# Nanobody design review: a Frondihabitans restriction endonuclease

The target is a restriction endonuclease from an unclassified Frondihabitans.

Target sequence: MAMGDSSNSSSGMQFRSGVVDFLEASGVPVERVKSPGRFKLSEAISEDRPRGDIQGVEGWVINTRARPLNTIAQGDDEAKRDAEHDGAPYAATIWRRPGGKLKDSLVVLDISAFSDLLRRDLERVEL

Starting nanobody: QVQLVESGGGLVQPGRSLRLSCAASGYDISDSLLAWYRQAPGKQRELVASINSYRETIYADSVKGRFTISRDNGKNTVYLQMNSLKPEDTAVYYCNVVDERYWGQGTQVTVSS

The two are predicted to dock like this:
Amino acid sequence: MAMGDSSNSSSGMQFRSGVVDFLEASGVPVERVKSPGRFKLSEAISEDRPRGDIQGVEGWVINTRARPLNTIAQGDDEAKRDAEHDGAPYAATIWRRPGGKLKDSLVVLDISAFSDLLRRDLERVEL
Amino acid sequence: QVQLVESGGGLVQPGRSLRLSCAASGYDISDSLLAWYRQAPGKQRELVASINSYRETIYADSVKGRFTISRDNGKNTVYLQMNSLKPEDTAVYYCNVVDERYWGQGTQVTVSS
């Protein structure tokens, strides 16, 4: 199967589309983009465009992955690299759970980001 | 095997109300995020309202205060109450189980003087 003509590539785009729909229907301000930065690296990116598979969420790089879960650490590294590029404080990767529903998708972020978010959430509740 | 059937559409005058229903079979919607979308001729399909399994709701700005989404898990059905209808609400309305990307065939709503 040659690069760029794989049904796995189409599966990845369909998973991303589903995640966008889910986030939108959950009230997250996602933007639908024609050319997500990651999927168009080799073709369109000659400028400092926002990275991340999901756009519209200020302060975040959010990537989606429909590939095997044993590559989670690699996916986390990719998301953090993209966040560094964009100057975004938070990076997350949303992974398709084999055999699961879209709502069962796994969200991966490192413990440092998680601790920061949890602390901020607890502080918000105090007032 | 999984089927979503929308009903309740029709032709109505501005200011009137309609209630849409979407009955699911072959799939239990109780734990699912459910949504109504609409598509007018020549336009992209847009989210109208959603309701999650905790019954928290989201509405498009254009319908807030006029439309109400609800669910009856016992009847495996999601509803959209549409009040104060306007000509710009004219569209085919689709229900969607967002979790599994199941779509109904749609029901036409036409609001015309």

All structures and binding outcomes here are computed predictions, with no experimental measurements behind them.

## 1. R101Q

R101Q, in the binder's CDR3, leaves predicted binding about the same. The arginine hydrogen-bonds to target S17 and the Q14 backbone, and lies against S17 and G18. Glutamine gives these up and rests on target L102, which suggests that the arginine's bonds are dispensable. The starting design remains the running best.

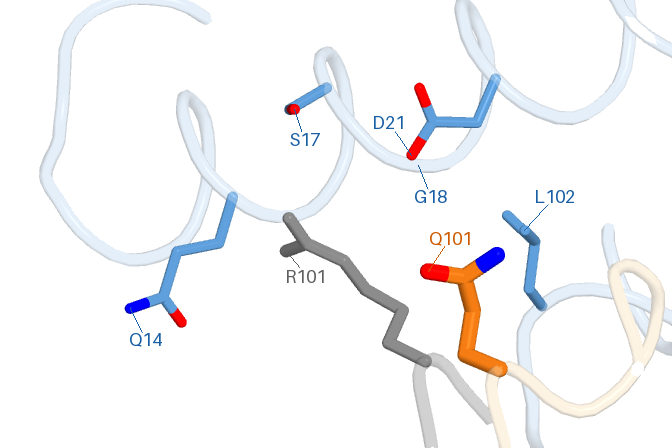
R101Q near target Q14, S17, G18 and L102, with the old side chain gray, the new one orange and target residues blue. Only one of the repeated predictions is pictured each time, with dashes for its possible hydrogen bonds; the text goes by what most predictions agree on, which may be fewer bonds.

## 2. R101T

With R101T, predicted binding is again essentially unchanged. Threonine also trades the arginine's contacts for target L102. Elsewhere, binder R45 gains a salt bridge to target D21 but approaches the like-charged R32, and binder D99 gains a backbone hydrogen bond to target K103. Binder Y27, D31 and I58 lose contacts, perhaps offsetting the gains. The substitution is not kept.

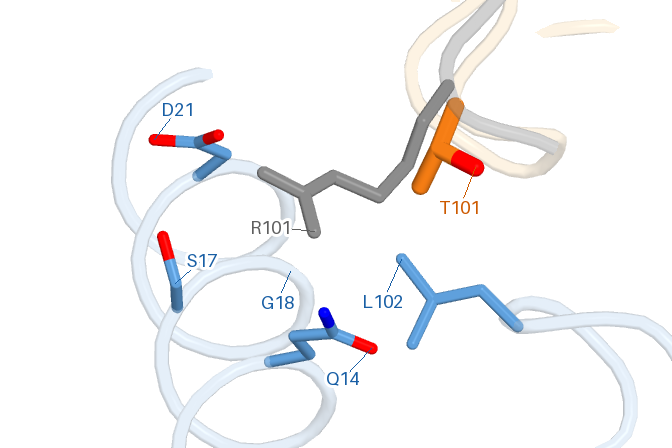
R101T with target Q14, S17, G18, D21 and L102.

## 3. D99I

The CDR3 substitution D99I is predicted to boost binding. The aspartate touches target K103 and makes a backbone-to-backbone hydrogen bond with L102. Isoleucine loses that bond but nestles against target F22, L102 and K103, while binder E100 gains a salt bridge to K103.

Covering hydrophobic F22 and L102 with a nonpolar side chain plausibly outweighs the losses, which include hydrogen bonds from binder Y27 and D31 and the contact of binder V98 with target D21. This becomes the running best.

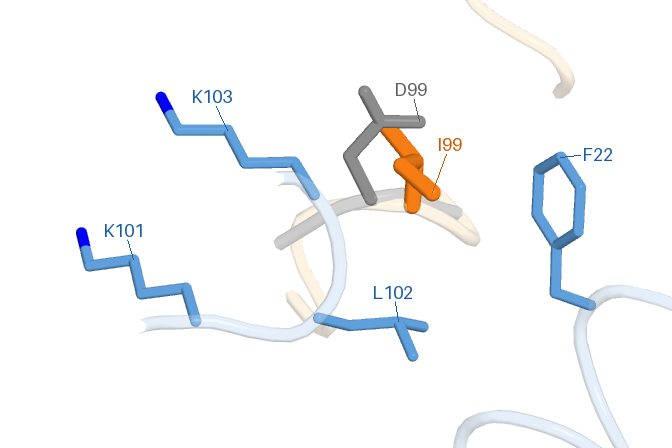
D99I beside target F22, K101, L102 and K103.

## 4. L33G, I99L and R101Y

Combining L33G in CDR1 with I99L and R101Y in CDR3 sharply reduces predicted binding. In the running best, binder L33 lies against target F22 and A25, and binder R101 now forms a salt bridge with target D21. The variant cannot be placed reliably. Losing the L33 side chain, reshaping I99 or removing the charge could each contribute, and none is carried forward.

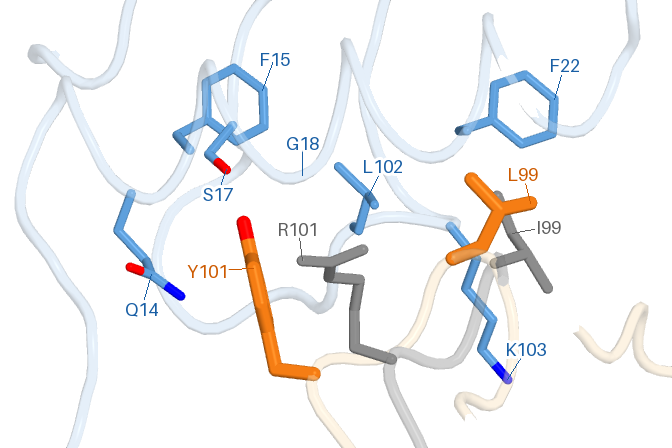
R101Y and I99L among target residues including S17, G18, F22 and L102.

## 5. L33Y, S50L and V98P

Predicted binding falls steeply with L33Y, S50L and V98P, one substitution in each CDR. All the original residues touch helical target A25, and binder S50 hydrogen-bonds to its backbone. No dependable complex emerges. The larger side chains may crowd the helix and proline may distort CDR3, but their effects cannot be separated. The running best stands.

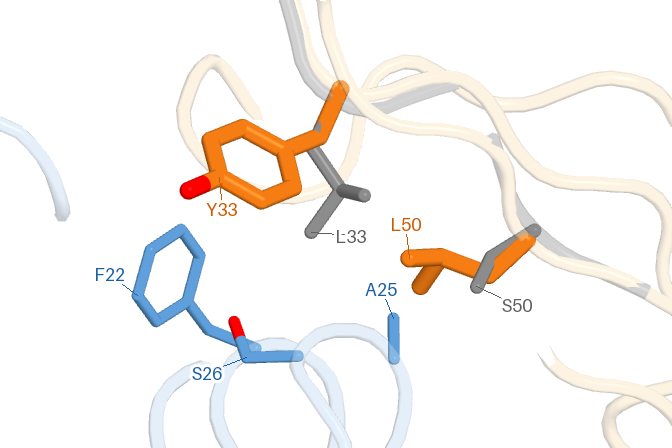
L33Y and S50L overlaid on the earlier design's pose, with target F22, A25 and S26.

## 6. L33V

On its own, L33V is predicted to diminish binding. Leucine reaches both F22 and A25 on the target helix, whereas the shorter valine reaches only A25. Hydrophobic character alone seems insufficient at this CDR1 position, so L33 stays.

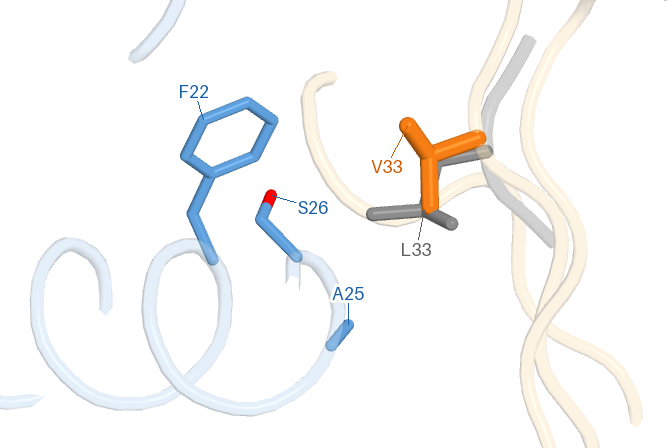
L33V facing target F22, A25 and S26.

## 7. S50Y

S50Y in CDR2 greatly reduces predicted binding. Serine sits against target A25, close enough to hydrogen-bond to its backbone, while the tyrosine variant has no trustworthy placement. An aromatic ring probably cannot fit where the small hydroxyl approaches the helix. S50 is retained.

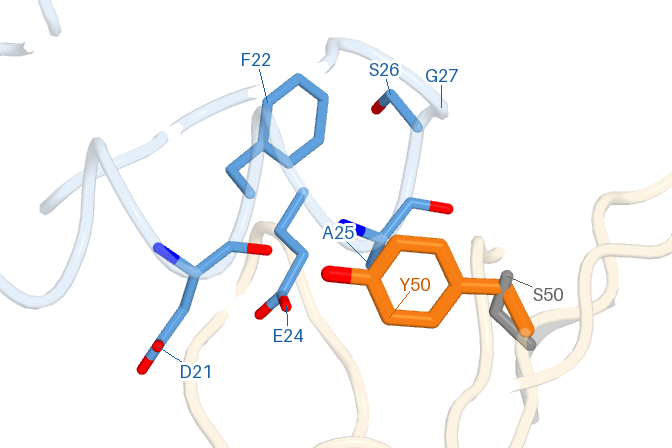
S50Y superimposed on the earlier design's pose, near target E24, A25, S26 and G27.

## 8. L33N, V98Q and I99Y

Together, L33N, V98Q and I99Y are predicted to diminish binding severely. The original residues all contact target F22, and the variant's position is too uncertain to assign new contacts. Polar amides and a bulky tyrosine may disrupt the nonpolar cover over that ring, though no single substitution can be blamed. The set is dropped.

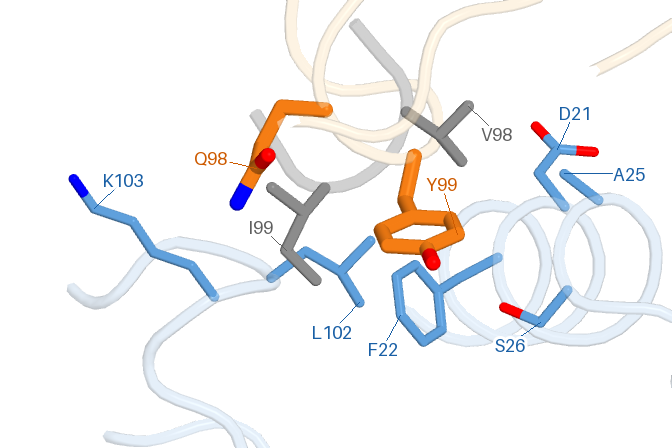
I99Y and V98Q laid over the earlier design's pose, near target F22, A25, L102 and K103.

## 9. V98N, E100D and R101Q

Predicted binding improves with the CDR3 substitutions V98N, E100D and R101Q. Binder position 98 leaves target F22 and A25 for K103. Position 100 exchanges its salt bridge to target K103 for contact with K101 and L102, including a hydrogen bond to the L102 backbone. Position 101 gives up target L102 and the D21 salt bridge to lie against K101 and K103. Binder I99 also gains target D21 and loses K103.

The loop appears to fit better around target K101 to K103, although the gain belongs to the group. All three substitutions enter the running best.

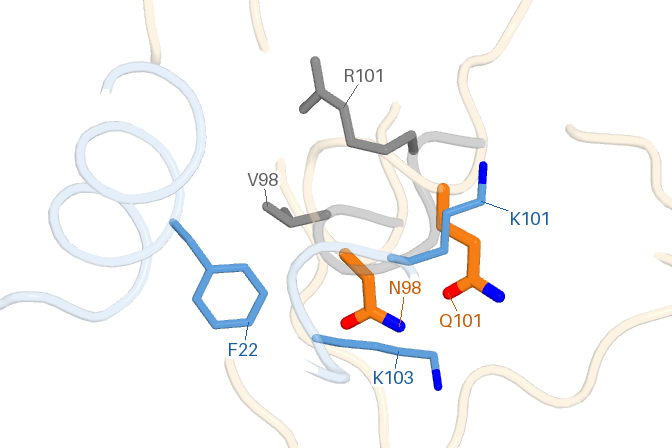
R101Q and V98N with target F22, K101 and K103, the old binder overlaid on the new pose.

## 10. I58H

I58H in CDR2 makes little difference to predicted binding. Histidine, like isoleucine, rests against G27 in a target loop. Glycine offers no side chain to pair with, which may explain the tolerance. The running best keeps I58.

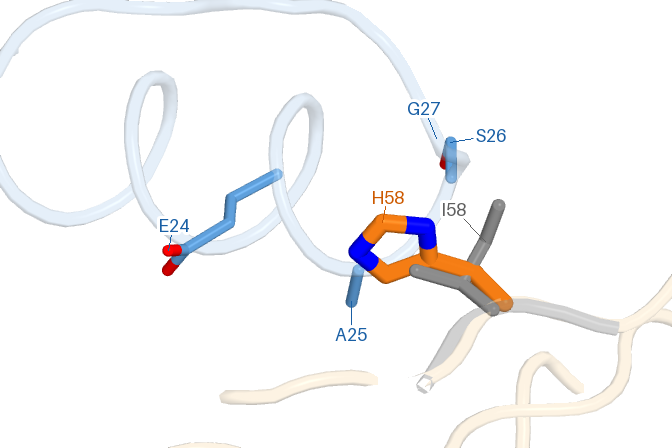
I58H beside target E24, A25, S26 and G27.

## 11. S50T, I58L and N98Q

A large drop in predicted binding follows S50T, I58L and N98Q. The original residues contact target A25, G27 and K103 respectively, but the variant yields no credible binding arrangement. Each substitution is chemically conservative, so altered shape is a likely cause, though this step cannot say where. None is adopted.

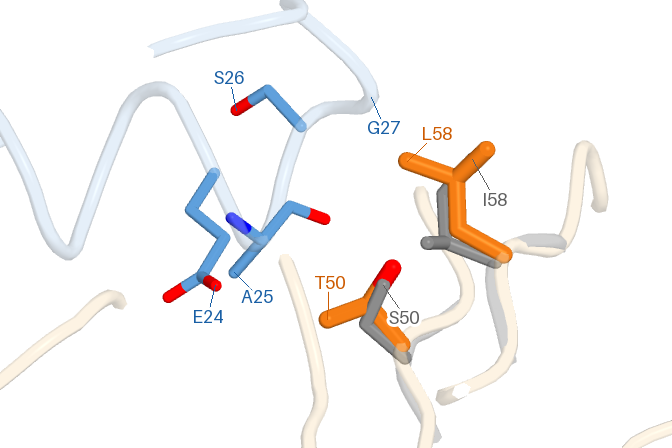
I58L and S50T placed on the earlier design's pose, with target E24 through G27.

## 12. I58V

I58V improves predicted binding. Valine keeps isoleucine's contact with target G27, so the contacts do not explain the gain. A smaller branched side chain may simply sit more comfortably against the loop. V58 joins the running best.

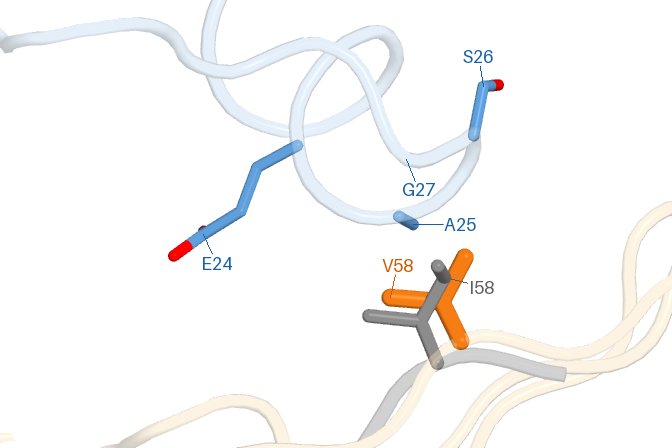
I58V next to target E24, A25, S26 and G27.

## 13. D28T

Predicted binding holds about level with D28T in CDR1. Neither aspartate nor threonine makes lasting contact with the target, consistent with a position that contributes little to the interface. The running best is unchanged.

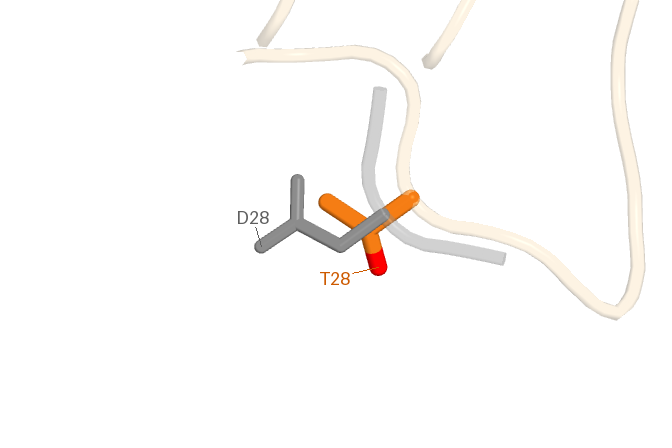
D28T, with no target residue near enough to draw.

## 14. L33V

Applied to the current running best, L33V strongly reduces predicted binding. This time valine retains both target F22 and A25, while binder V58 loses target G27 and binder Q101 gains target K103. The local contacts do not account for so large a loss, but the shorter side chain may alter how the whole binder sits. Leucine is kept.

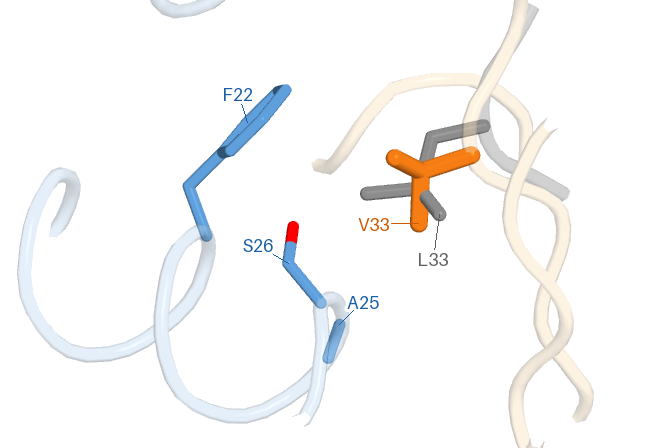
L33V alongside target F22, A25 and S26.

## 15. S50T

S50T alone is predicted to diminish binding greatly. Threonine has a hydroxyl that could in principle preserve serine's hydrogen bond to the target A25 backbone, yet no reliable complex is obtained. As with tyrosine, added bulk is the likely problem, here just a methyl group. This substitution could also suffice to explain step 11. Serine stays.

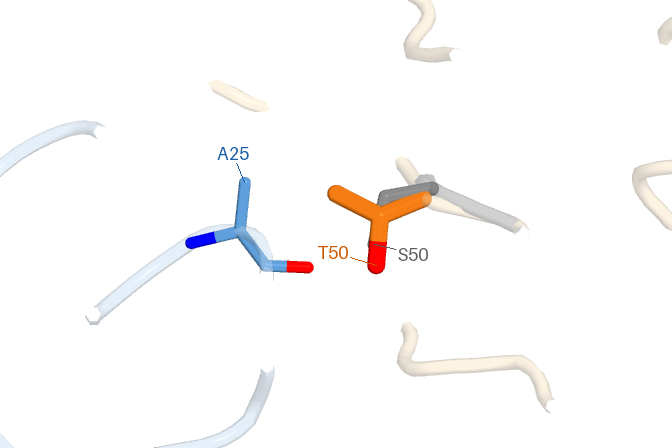
S50T overlaid on the earlier design's pose, beside target A25.

## 16. Y27K

With Y27K in CDR1, predicted binding is reduced. Tyrosine only grazes target K103, and lysine makes no persistent contact, although binder Q101 picks up K103. Such small contact changes explain little; repulsion from target K101 and K103 is one possibility. The substitution is not kept.

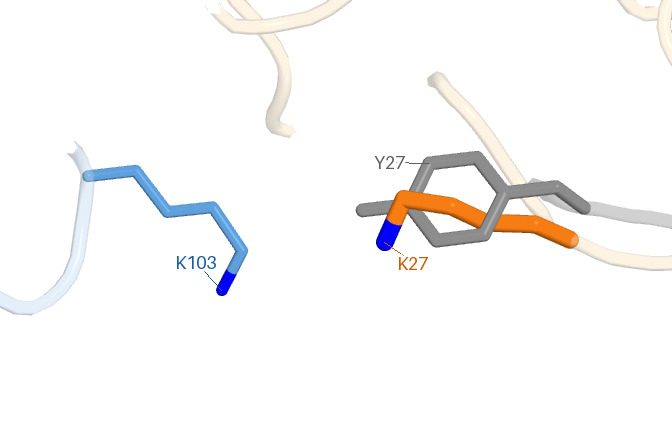
Y27K near target K103.

## The resulting design and what the target favors

The best design overall comes from step 12 and carries I58V, V98N, D99I, E100D and R101Q. Its predicted binding is much improved over the start, and its interface is modelled with moderate confidence.

Final nanobody: QVQLVESGGGLVQPGRSLRLSCAASGYDISDSLLAWYRQAPGKQRELVASINSYRETVYADSVKGRFTISRDNGKNTVYLQMNSLKPEDTAVYYCNVNIDQYWGQGTQVTVSS

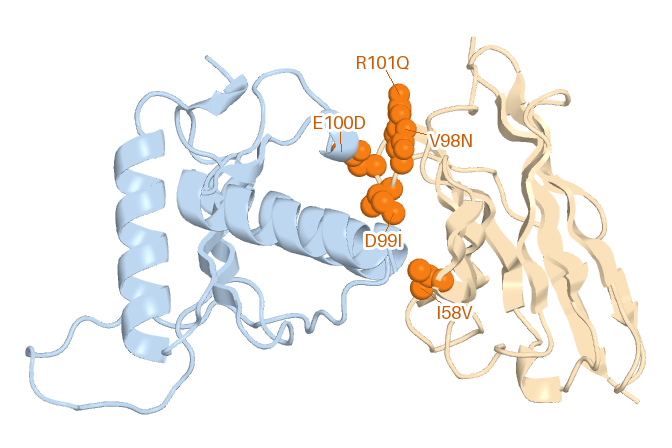
The final complex, with the target pale blue, the binder pale orange and side chains that differ from the start as orange spheres.

The predictions favor a close, largely nonpolar fit around target F22 and A25. Binder position 33 is best served by leucine and position 99 by isoleucine, which spans target D21, F22 and L102. Framework L47, never varied, lies against target E24 and A25. Binder position 50 favors a small serine bonded to the target A25 backbone, and valine is the best residue tried at 58, opposite target G27.

Around target K101 to K103, the predictions favor binder N98, D100 and Q101 as a polar set, with N98 against target K103 and D100 bonded to the target L102 backbone. They argue against shortening binder L33, enlarging S50 even slightly, or placing lysine at position 27.